Replacements in a minibinder against a Lactobacillales amidase

The site on this amidase, from Lactobacillales, posed a problem of mixed chemistry. It was made mostly of loops, with acidic and basic side chains lying among exposed backbone groups and small nonpolar surfaces. A binder had to cover such a surface while making up for the water it displaced from the polar atoms.

The target sequence, possibly one domain of the enzyme, was: MISDVLLVIDLQNGVCHSNGDIDHLSELVENTNSIIQSYRIAHRPITFIRHHEEGLEQGSSAWQLLPGIDQRPTDTFLGKTHASSFFHTNLMSTFEEINAKSIEICGAQTEYCIDATVKFAHGLGFQVQMKKGATSTYDNAYMTASQTISFFETIWKDRYLKLY

The starting minibinder, 75 residues long, was: GEDGELDEEEKKQLFKQLLKKNFKKEKKKYYAYVEEYGDEYSEEELKDMYREAAAKARSEAYEQYEAEVERRRQQ

The two are predicted to dock like this:
């Protein structure tokens, strides 16, 4: 099932290698590229979001997308400085230009930028979908990365998005 | 080679130009059609038709982009 736009959030060197490798990194990259390919076949837009802040400066190696991610000059690239990809960015206007109704979301980190963007998208009226396991994060003081991913997928499913 | 081959920034600009051109073309066709026949459709149907016009514009732009990149590579 192909949405109007694919949104790939923060799959950057500094995000995905900040405390060792982000959980299931190899699978995350492979699965993300598989999703990207389906949007290329459908000729639907793909938007890459790159977060920037101190330690993740625009143009730095840390800020660049992971080398294994299938990015192309024909894709859309937007920067952000806050958790939600909608906040203080041109993302909403890129969706308005094509009257987008649905989006697919993947990327990192599950409980931070992904959760914020999912909830913004839902609140703005978009139909959201996500592939199970399409986000990742790190262990924290409360839960393993795997537990966090499952916990947020449980919250999101059938309340904010269709999980497939 | 580089004598005719586009670099990454040139590729980005080429695609943006082609997308803008095709989107302008498809929007013009969409609004002309809606002017004449729009009363036969619901508001939701008209919105779907606009999304399809945008998708068509992107598909055409991508095809033109690929053709031009290949033409330049062969020079």
């Amino acid at each position: 099932m192909i949405s109007d736009v694919l949104l790939v959030i923060d799959l950057q060197n500094g995000v995905c290698h900040s405390n060792g490798d982000i959980d299931h990194l190899s699978e995350l990259v492979e699965n993300t590229n598989s999703i990207i390919q389906s949007y290329r076949i459908a000729h639907r837009p793909i938007t890459f979001i790159r977060h920037h802040e101190e330690g993740l400066e625009q143009g730095s190696s840390a800020w660049q997308l992971l080398p294994g991610i299938d990015q192309r000059p024909t894709d859309t690239f937007l920067g952000k400085t806050h958790a939600s990809s909608f906040f203080h960015t041109n993302l909403m206007s890129t969706f308005e230009e094509i009257n987008a109704k649905s989006i697919e979301i993947c990327g990192a980190q599950t409980e931070y930028c992904i959760d914020a963007t999912v909830k913004f998208a839902h609140g703005l009226g978009f139909q959201v979908q996500m592939k199970k396991g399409a986000t990742s994060t790190y262990d924290n003081a409360y839960m393993t990365a795997s537990q966090t991913i499952s916990f947020f997928e449980t919250i999101w499913k059938d309340r904010y998005l269709k999980l497939y | 080679g580089e004598d005719g081959e586009l670099d990454e920034e040139e590729k980005k600009q080429l695609f943006k130009q082609l997308l803008k051109k095709n989107f302008k073309k498809e929007k013009k066709k969409y609004y002309a059609y809606v002017e004449e026949y729009g009363d036969e459709y619901s508001e939701e149907e008209l919105k779907d038709m606009y999304r399809e016009a945008a998708a068509k514009a992107r598909s055409e732009a991508y095809e033109q982009y690929e053709a031009e990149v290949e033409r330049r590579r062969q020079q």

Every structure and binding outcome described here came from prediction, and nothing was measured. Each round made one replacement in the template, meaning the best design so far, and was judged against it. The binder's first helix began against target P73, T74 and E97, while its second supplied most of the interface, from target K101 across I98 to H43.

The first round changed K to S at position 12, in the binder's first helix, where the lysine had packed against target P73. For predicted binding to the target, the replacement was beneficial. Serine kept the P73 contact and added a hydrogen bond to that residue's backbone. A short hydroxyl side chain may have suited the exposed loop better than a long, flexible cation. This design became the template.

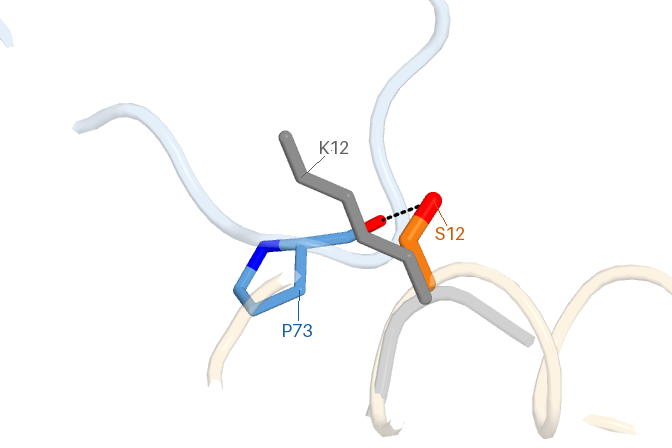
K to S at position 12 beside target P73, with the old side chain gray, the new one orange and target residues blue. Dashes in these pictures mark polar contacts in a single prediction; the text counts only contacts that most of the models share.

Next came Y to I at position 62, in the second helix. The tyrosine had hydrogen-bonded to target R72 and rested on T74. Engineered into the template, the replacement loosened modelled binding. Isoleucine only grazed target H43, and binder S12 lost its hold on P73 as well. The shorter side chain, with no hydroxyl, probably could not span the gap to the loop. Tyrosine stayed.

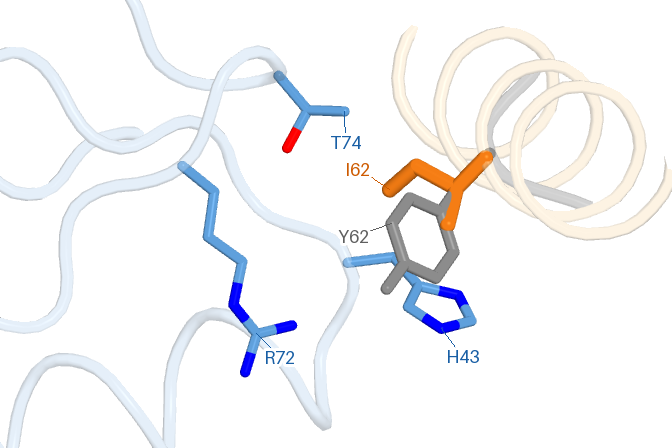
Y to I at position 62, with target H43, R72 and T74.

Binder E44, in the second helix, formed a salt bridge with target K101, and the following round changed E to K at position 44. Judged against the template, this conferred greatly diminished predicted binding. The lysine found no lasting partner, and binder R58 lost contact with target R44. Turning an attractive charge pair into a repulsive one was the likely cause. The glutamate was kept.

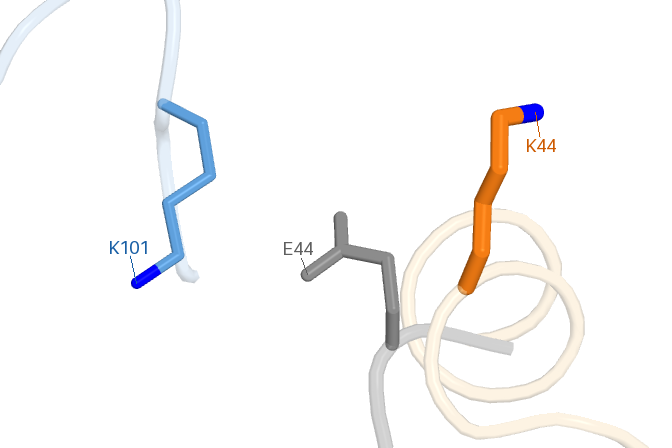
E to K at position 44, with target K101.

The change after that was R to F at position 58, where the second-helix arginine had lain across target H43, R44 and P45. The computed effect was a tighter hold on the target. Phenylalanine covered the same residues, and binder Y62 and E63 gained packing against H43, although the hydrogen bond from binder S12 disappeared. A flat, neutral ring plausibly fitted the histidine and proline better, and it removed a positive charge from beside target R44. The replacement entered the template.

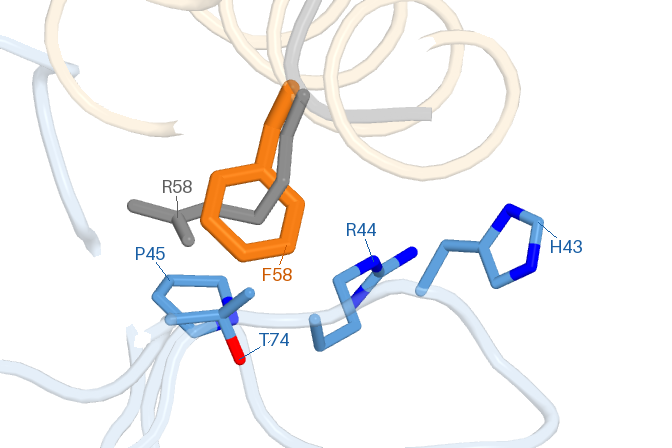
R to F at position 58, with target H43, R44, P45 and T74.

Attention moved to R to W at position 51, also in the second helix. In the template, this arginine packed against target D4, N99 and K101, formed a salt bridge with D4 and hydrogen-bonded to the N99 backbone, while sitting near the like charge of K101. For predicted binding, the replacement was strongly detrimental. The variant could not be placed reliably on the target, so its contacts were unknown. Losing the arginine's polar interactions may have outweighed any relief from repulsion. The template was unchanged.

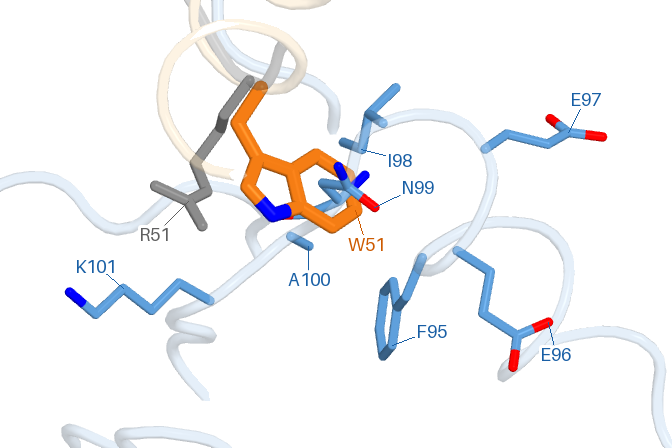
R to W at position 51, with the variant laid onto the earlier design's pose beside target residues F95 through K101.

The neighboring tyrosine of the binder hydrogen-bonded to the backbone of target E97 and packed on I98 and N99. Introduced into the template, Y to F at position 50 roughly preserved modelled binding. Phenylalanine gave up the hydrogen bond but kept the packing, which suggested that the ring mattered more than its hydroxyl. With no clear gain, tyrosine remained.

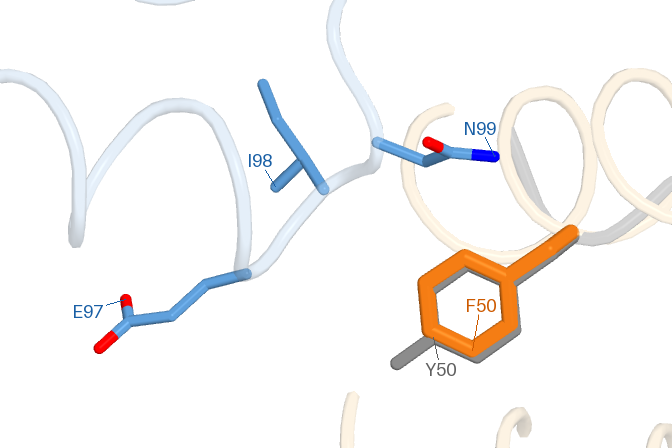
Y to F at position 50, with target E97, I98 and N99.

Another round made F to N at position 58, exchanging the ring that covered target H43, R44 and P45. Compared with the template, it conferred much weaker predicted binding. Asparagine made a hydrogen bond to the H43 backbone but lost the packing. Since both arginine and phenylalanine had covered this patch, broad contact seemed to be worth more here than a small polar link. Phenylalanine was retained.

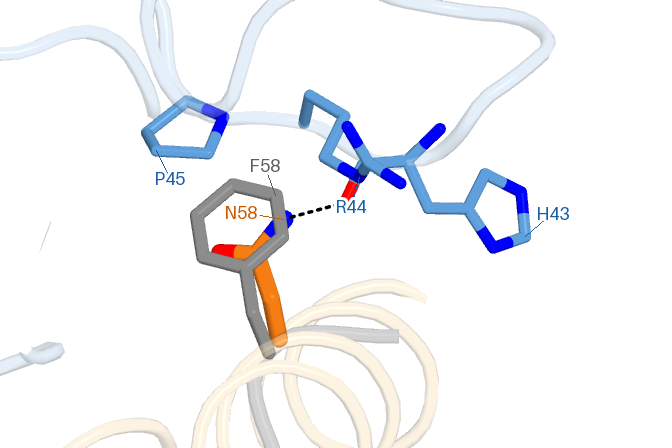
F to N at position 58, with target H43, R44 and P45.

Binder S59, next along the helix, hydrogen-bonded to target H43 and packed against it. The change was S to H at position 59, and the computed hold on the target became far looser. Histidine still made both kinds of contact with H43, so the contacts did not explain the loss. A larger side chain may have been hard to accommodate so close to the target. Serine stayed.

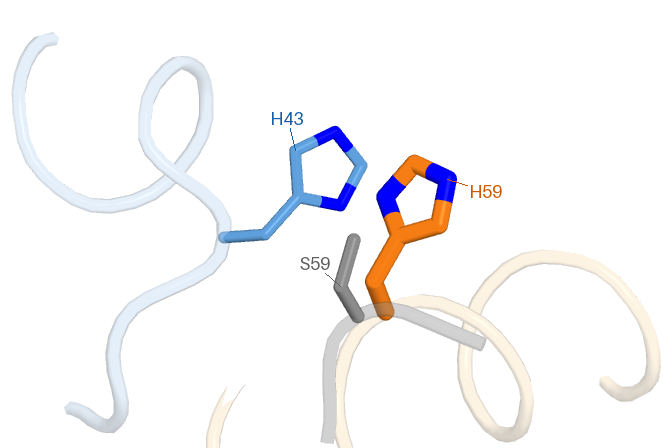
S to H at position 59, with target H43.

Then came R to L at position 51, in place of the arginine that paired with target D4 and bonded to the N99 backbone. For predicted binding, this was severely detrimental. No dependable binding arrangement emerged. Leucine is much smaller than tryptophan, so excess bulk alone was unlikely to explain both results, whereas neither residue could supply a positive charge. The replacement was dropped.

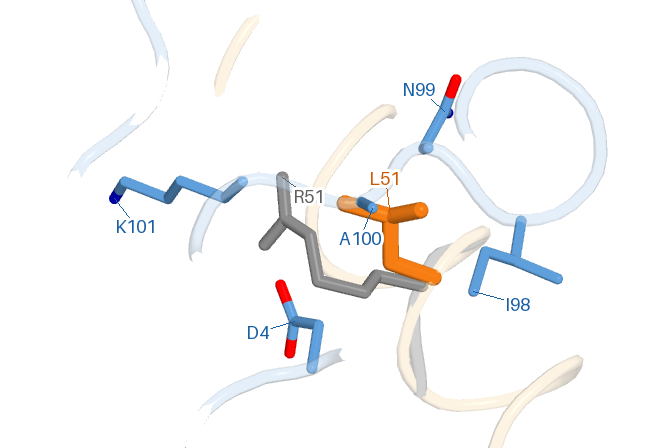
R to L at position 51, with the variant laid onto the earlier design's pose beside target D4, I98, N99, A100 and K101.

The next round made S to D at position 59, where serine bonded to and touched target H43. Built into the template, the replacement greatly loosened modelled binding. Aspartate kept both interactions, and binder S12 even regained its hydrogen bond to the target P73 backbone. Again the contacts offered no explanation. Aspartate and histidine are both larger than serine, so limited room remained a possible reason. The template kept serine.

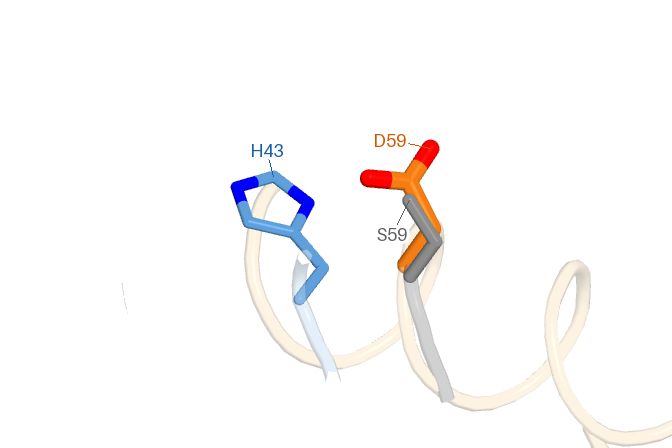
S to D at position 59, with target H43.

R to M at position 51 put a flexible, unbranched side chain where arginine had reached target D4, N99 and K101. Judged against the template, it conferred sharply diminished predicted binding. The position of the binder on the target became uncertain. Methionine resembles the nonpolar stem of arginine, so the result pointed toward the charged tip as the missing part. Arginine remained.

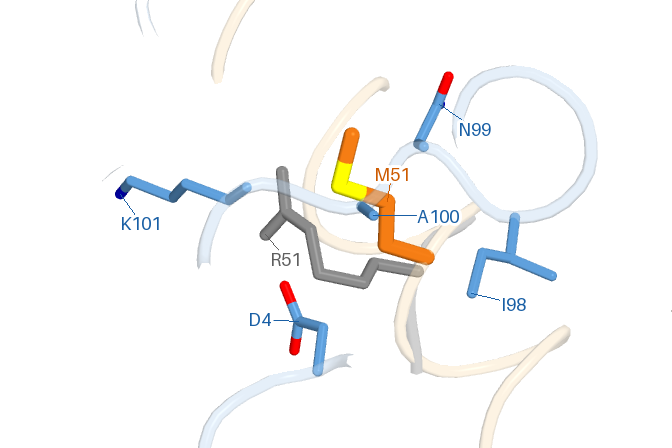
R to M at position 51, with the variant laid onto the earlier design's pose beside target D4, I98, N99, A100 and K101.

R to N at position 51 offered a polar amide in place of the group that engaged target D4 and the N99 backbone. The computed effect on the binder's hold was a large loosening, once more without a trustworthy model of the complex. Asparagine can donate hydrogen bonds but is short and neutral. Together, the variants at this position suggested a need for positive charge at the end of a long side chain. The template stood.

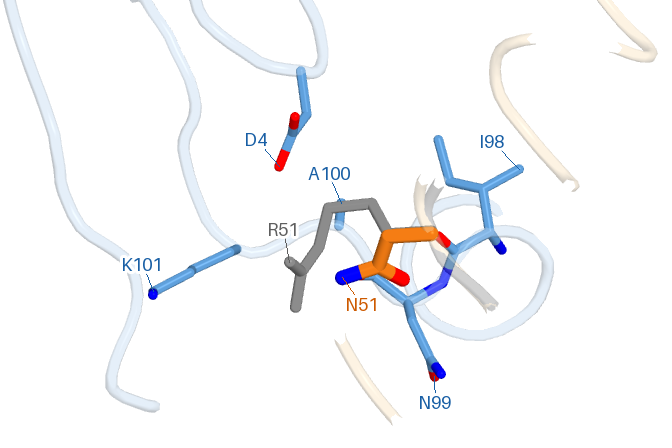
R to N at position 51, with the variant laid onto the earlier design's pose beside target D4, I98, N99, A100 and K101.

Y to W at position 50 enlarged the ring that lay on target I98 and N99 and bonded to the E97 backbone. For predicted binding, the replacement was about neutral. Tryptophan kept all of these contacts, and binder D48 gained a salt bridge with target K101 without evident benefit. The position appeared to accept each of the aromatic rings tried. Tyrosine was left in place.

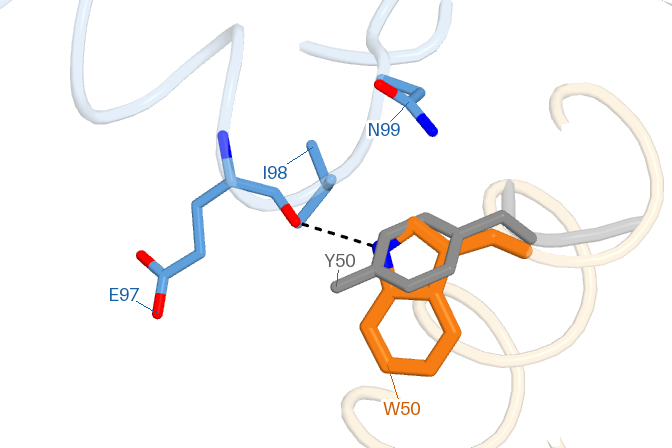
Y to W at position 50, with target E97, I98 and N99.

Farther along the second helix, binder Y65 rested on target T74. Engineered into the template, Y to S at position 65 loosened modelled binding by a wide margin. The variant had no reliable placement on the target. Serine retains a hydroxyl but has neither the reach nor the surface of tyrosine, so the ring may have been securing this end of the interface. It was kept.

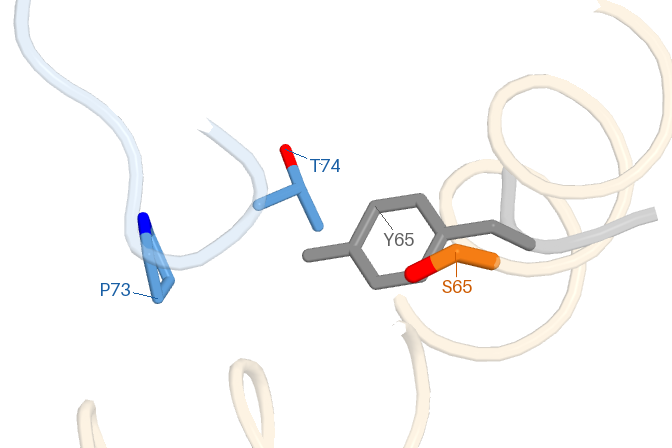
Y to S at position 65, with target P73 and T74.

The following round made A to L at position 55, a second-helix site where alanine had no persistent contact with the target. Against the template, the replacement conferred improved predicted binding. Leucine packed on target R44, and binder D48 formed a salt bridge with target K101. The larger side chain probably filled unused space against the nonpolar part of the arginine. That seemed the likelier reason, since the same salt bridge had accompanied Y to W at position 50 without a gain. This design became the template.

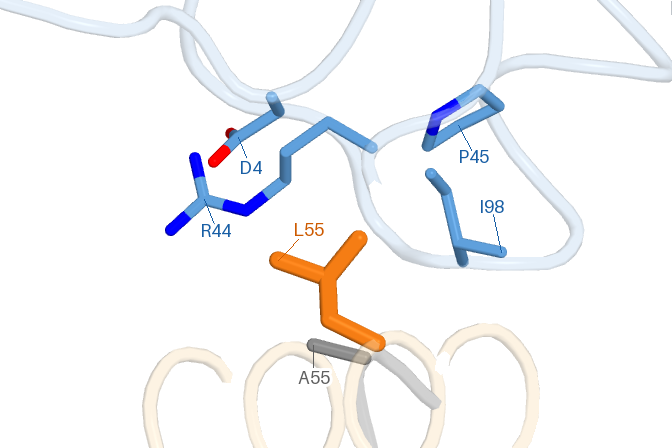
A to L at position 55, with target D4, R44, P45 and I98.

In the first helix, the change was F to M at position 23, where the ring now packed on target I98. The computed hold was neither clearly tighter nor looser. Methionine only brushed target E97, suggesting that the ring's contact had contributed little, perhaps because binder Y50 and A54 also covered I98. Phenylalanine stayed.

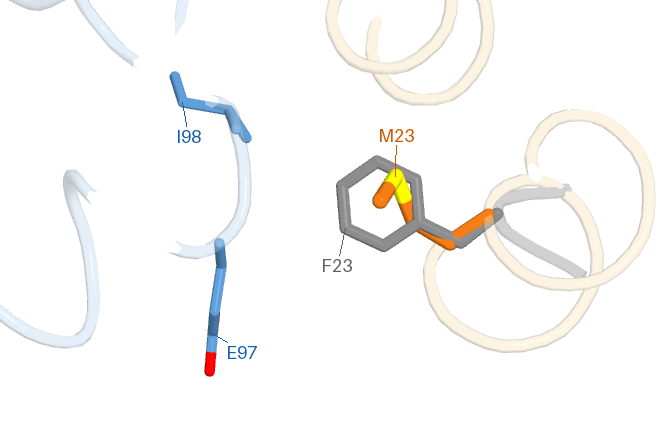
F to M at position 23, with target E97 and I98.

Binder E63, in the second helix, leaned on target H43. For predicted binding, E to I at position 63 was essentially neutral. Isoleucine packed on the same histidine, so this contact apparently did not depend on a negative charge. The replacement was not adopted.

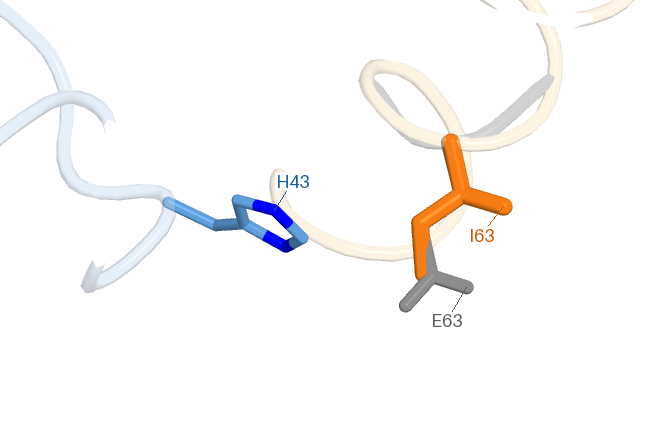
E to I at position 63, with target H43.

The best design overall carried K to S at position 12, A to L at position 55 and R to F at position 58. Its predicted binding was far better than that of the start, and its interface was modelled with confidence. Some earlier contacts were absent from this model: binder S12 no longer touched the target steadily, and binder Y50 and R51 kept their packing without their backbone hydrogen bonds.

The final sequence was: GEDGELDEEEKSQLFKQLLKKNFKKEKKKYYAYVEEYGDEYSEEELKDMYREAALKAFSEAYEQYEAEVERRRQQ

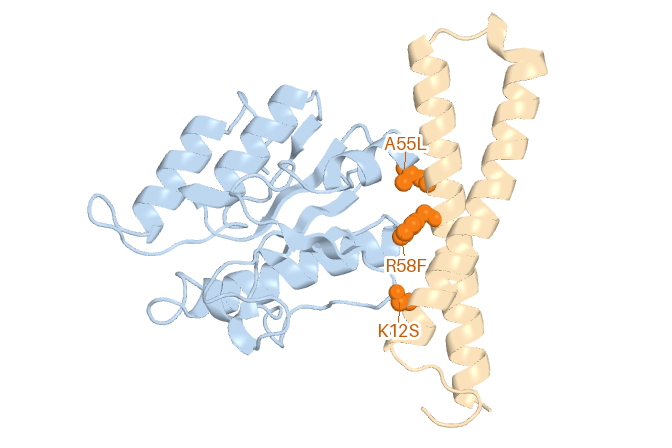
The whole final complex, with the target pale blue, the binder pale orange and the side chains that differ from the start as orange spheres.

For this target, the predictions favored a second helix that combined matched charges with broad packing. At one end, they favored arginine at binder position 51 facing target D4, and glutamate at 44 facing target K101. In the middle, they favored leucine at 55 against target R44, phenylalanine at 58 over target H43, R44 and P45, and a small serine at 59 beside H43. At the other end, they favored tyrosines at 62 and 65 on target T74, with the former also reaching R72. Serine was preferred to lysine at binder position 12, although its hydrogen bond came and went. Position 50 accepted any aromatic ring tried, and positions 23 and 63 each tolerated a nonpolar substitute. The predictions argued against neutral residues at 51, charge reversal at 44, larger residues at 59, and trading the rings at 58, 62 or 65 for smaller side chains.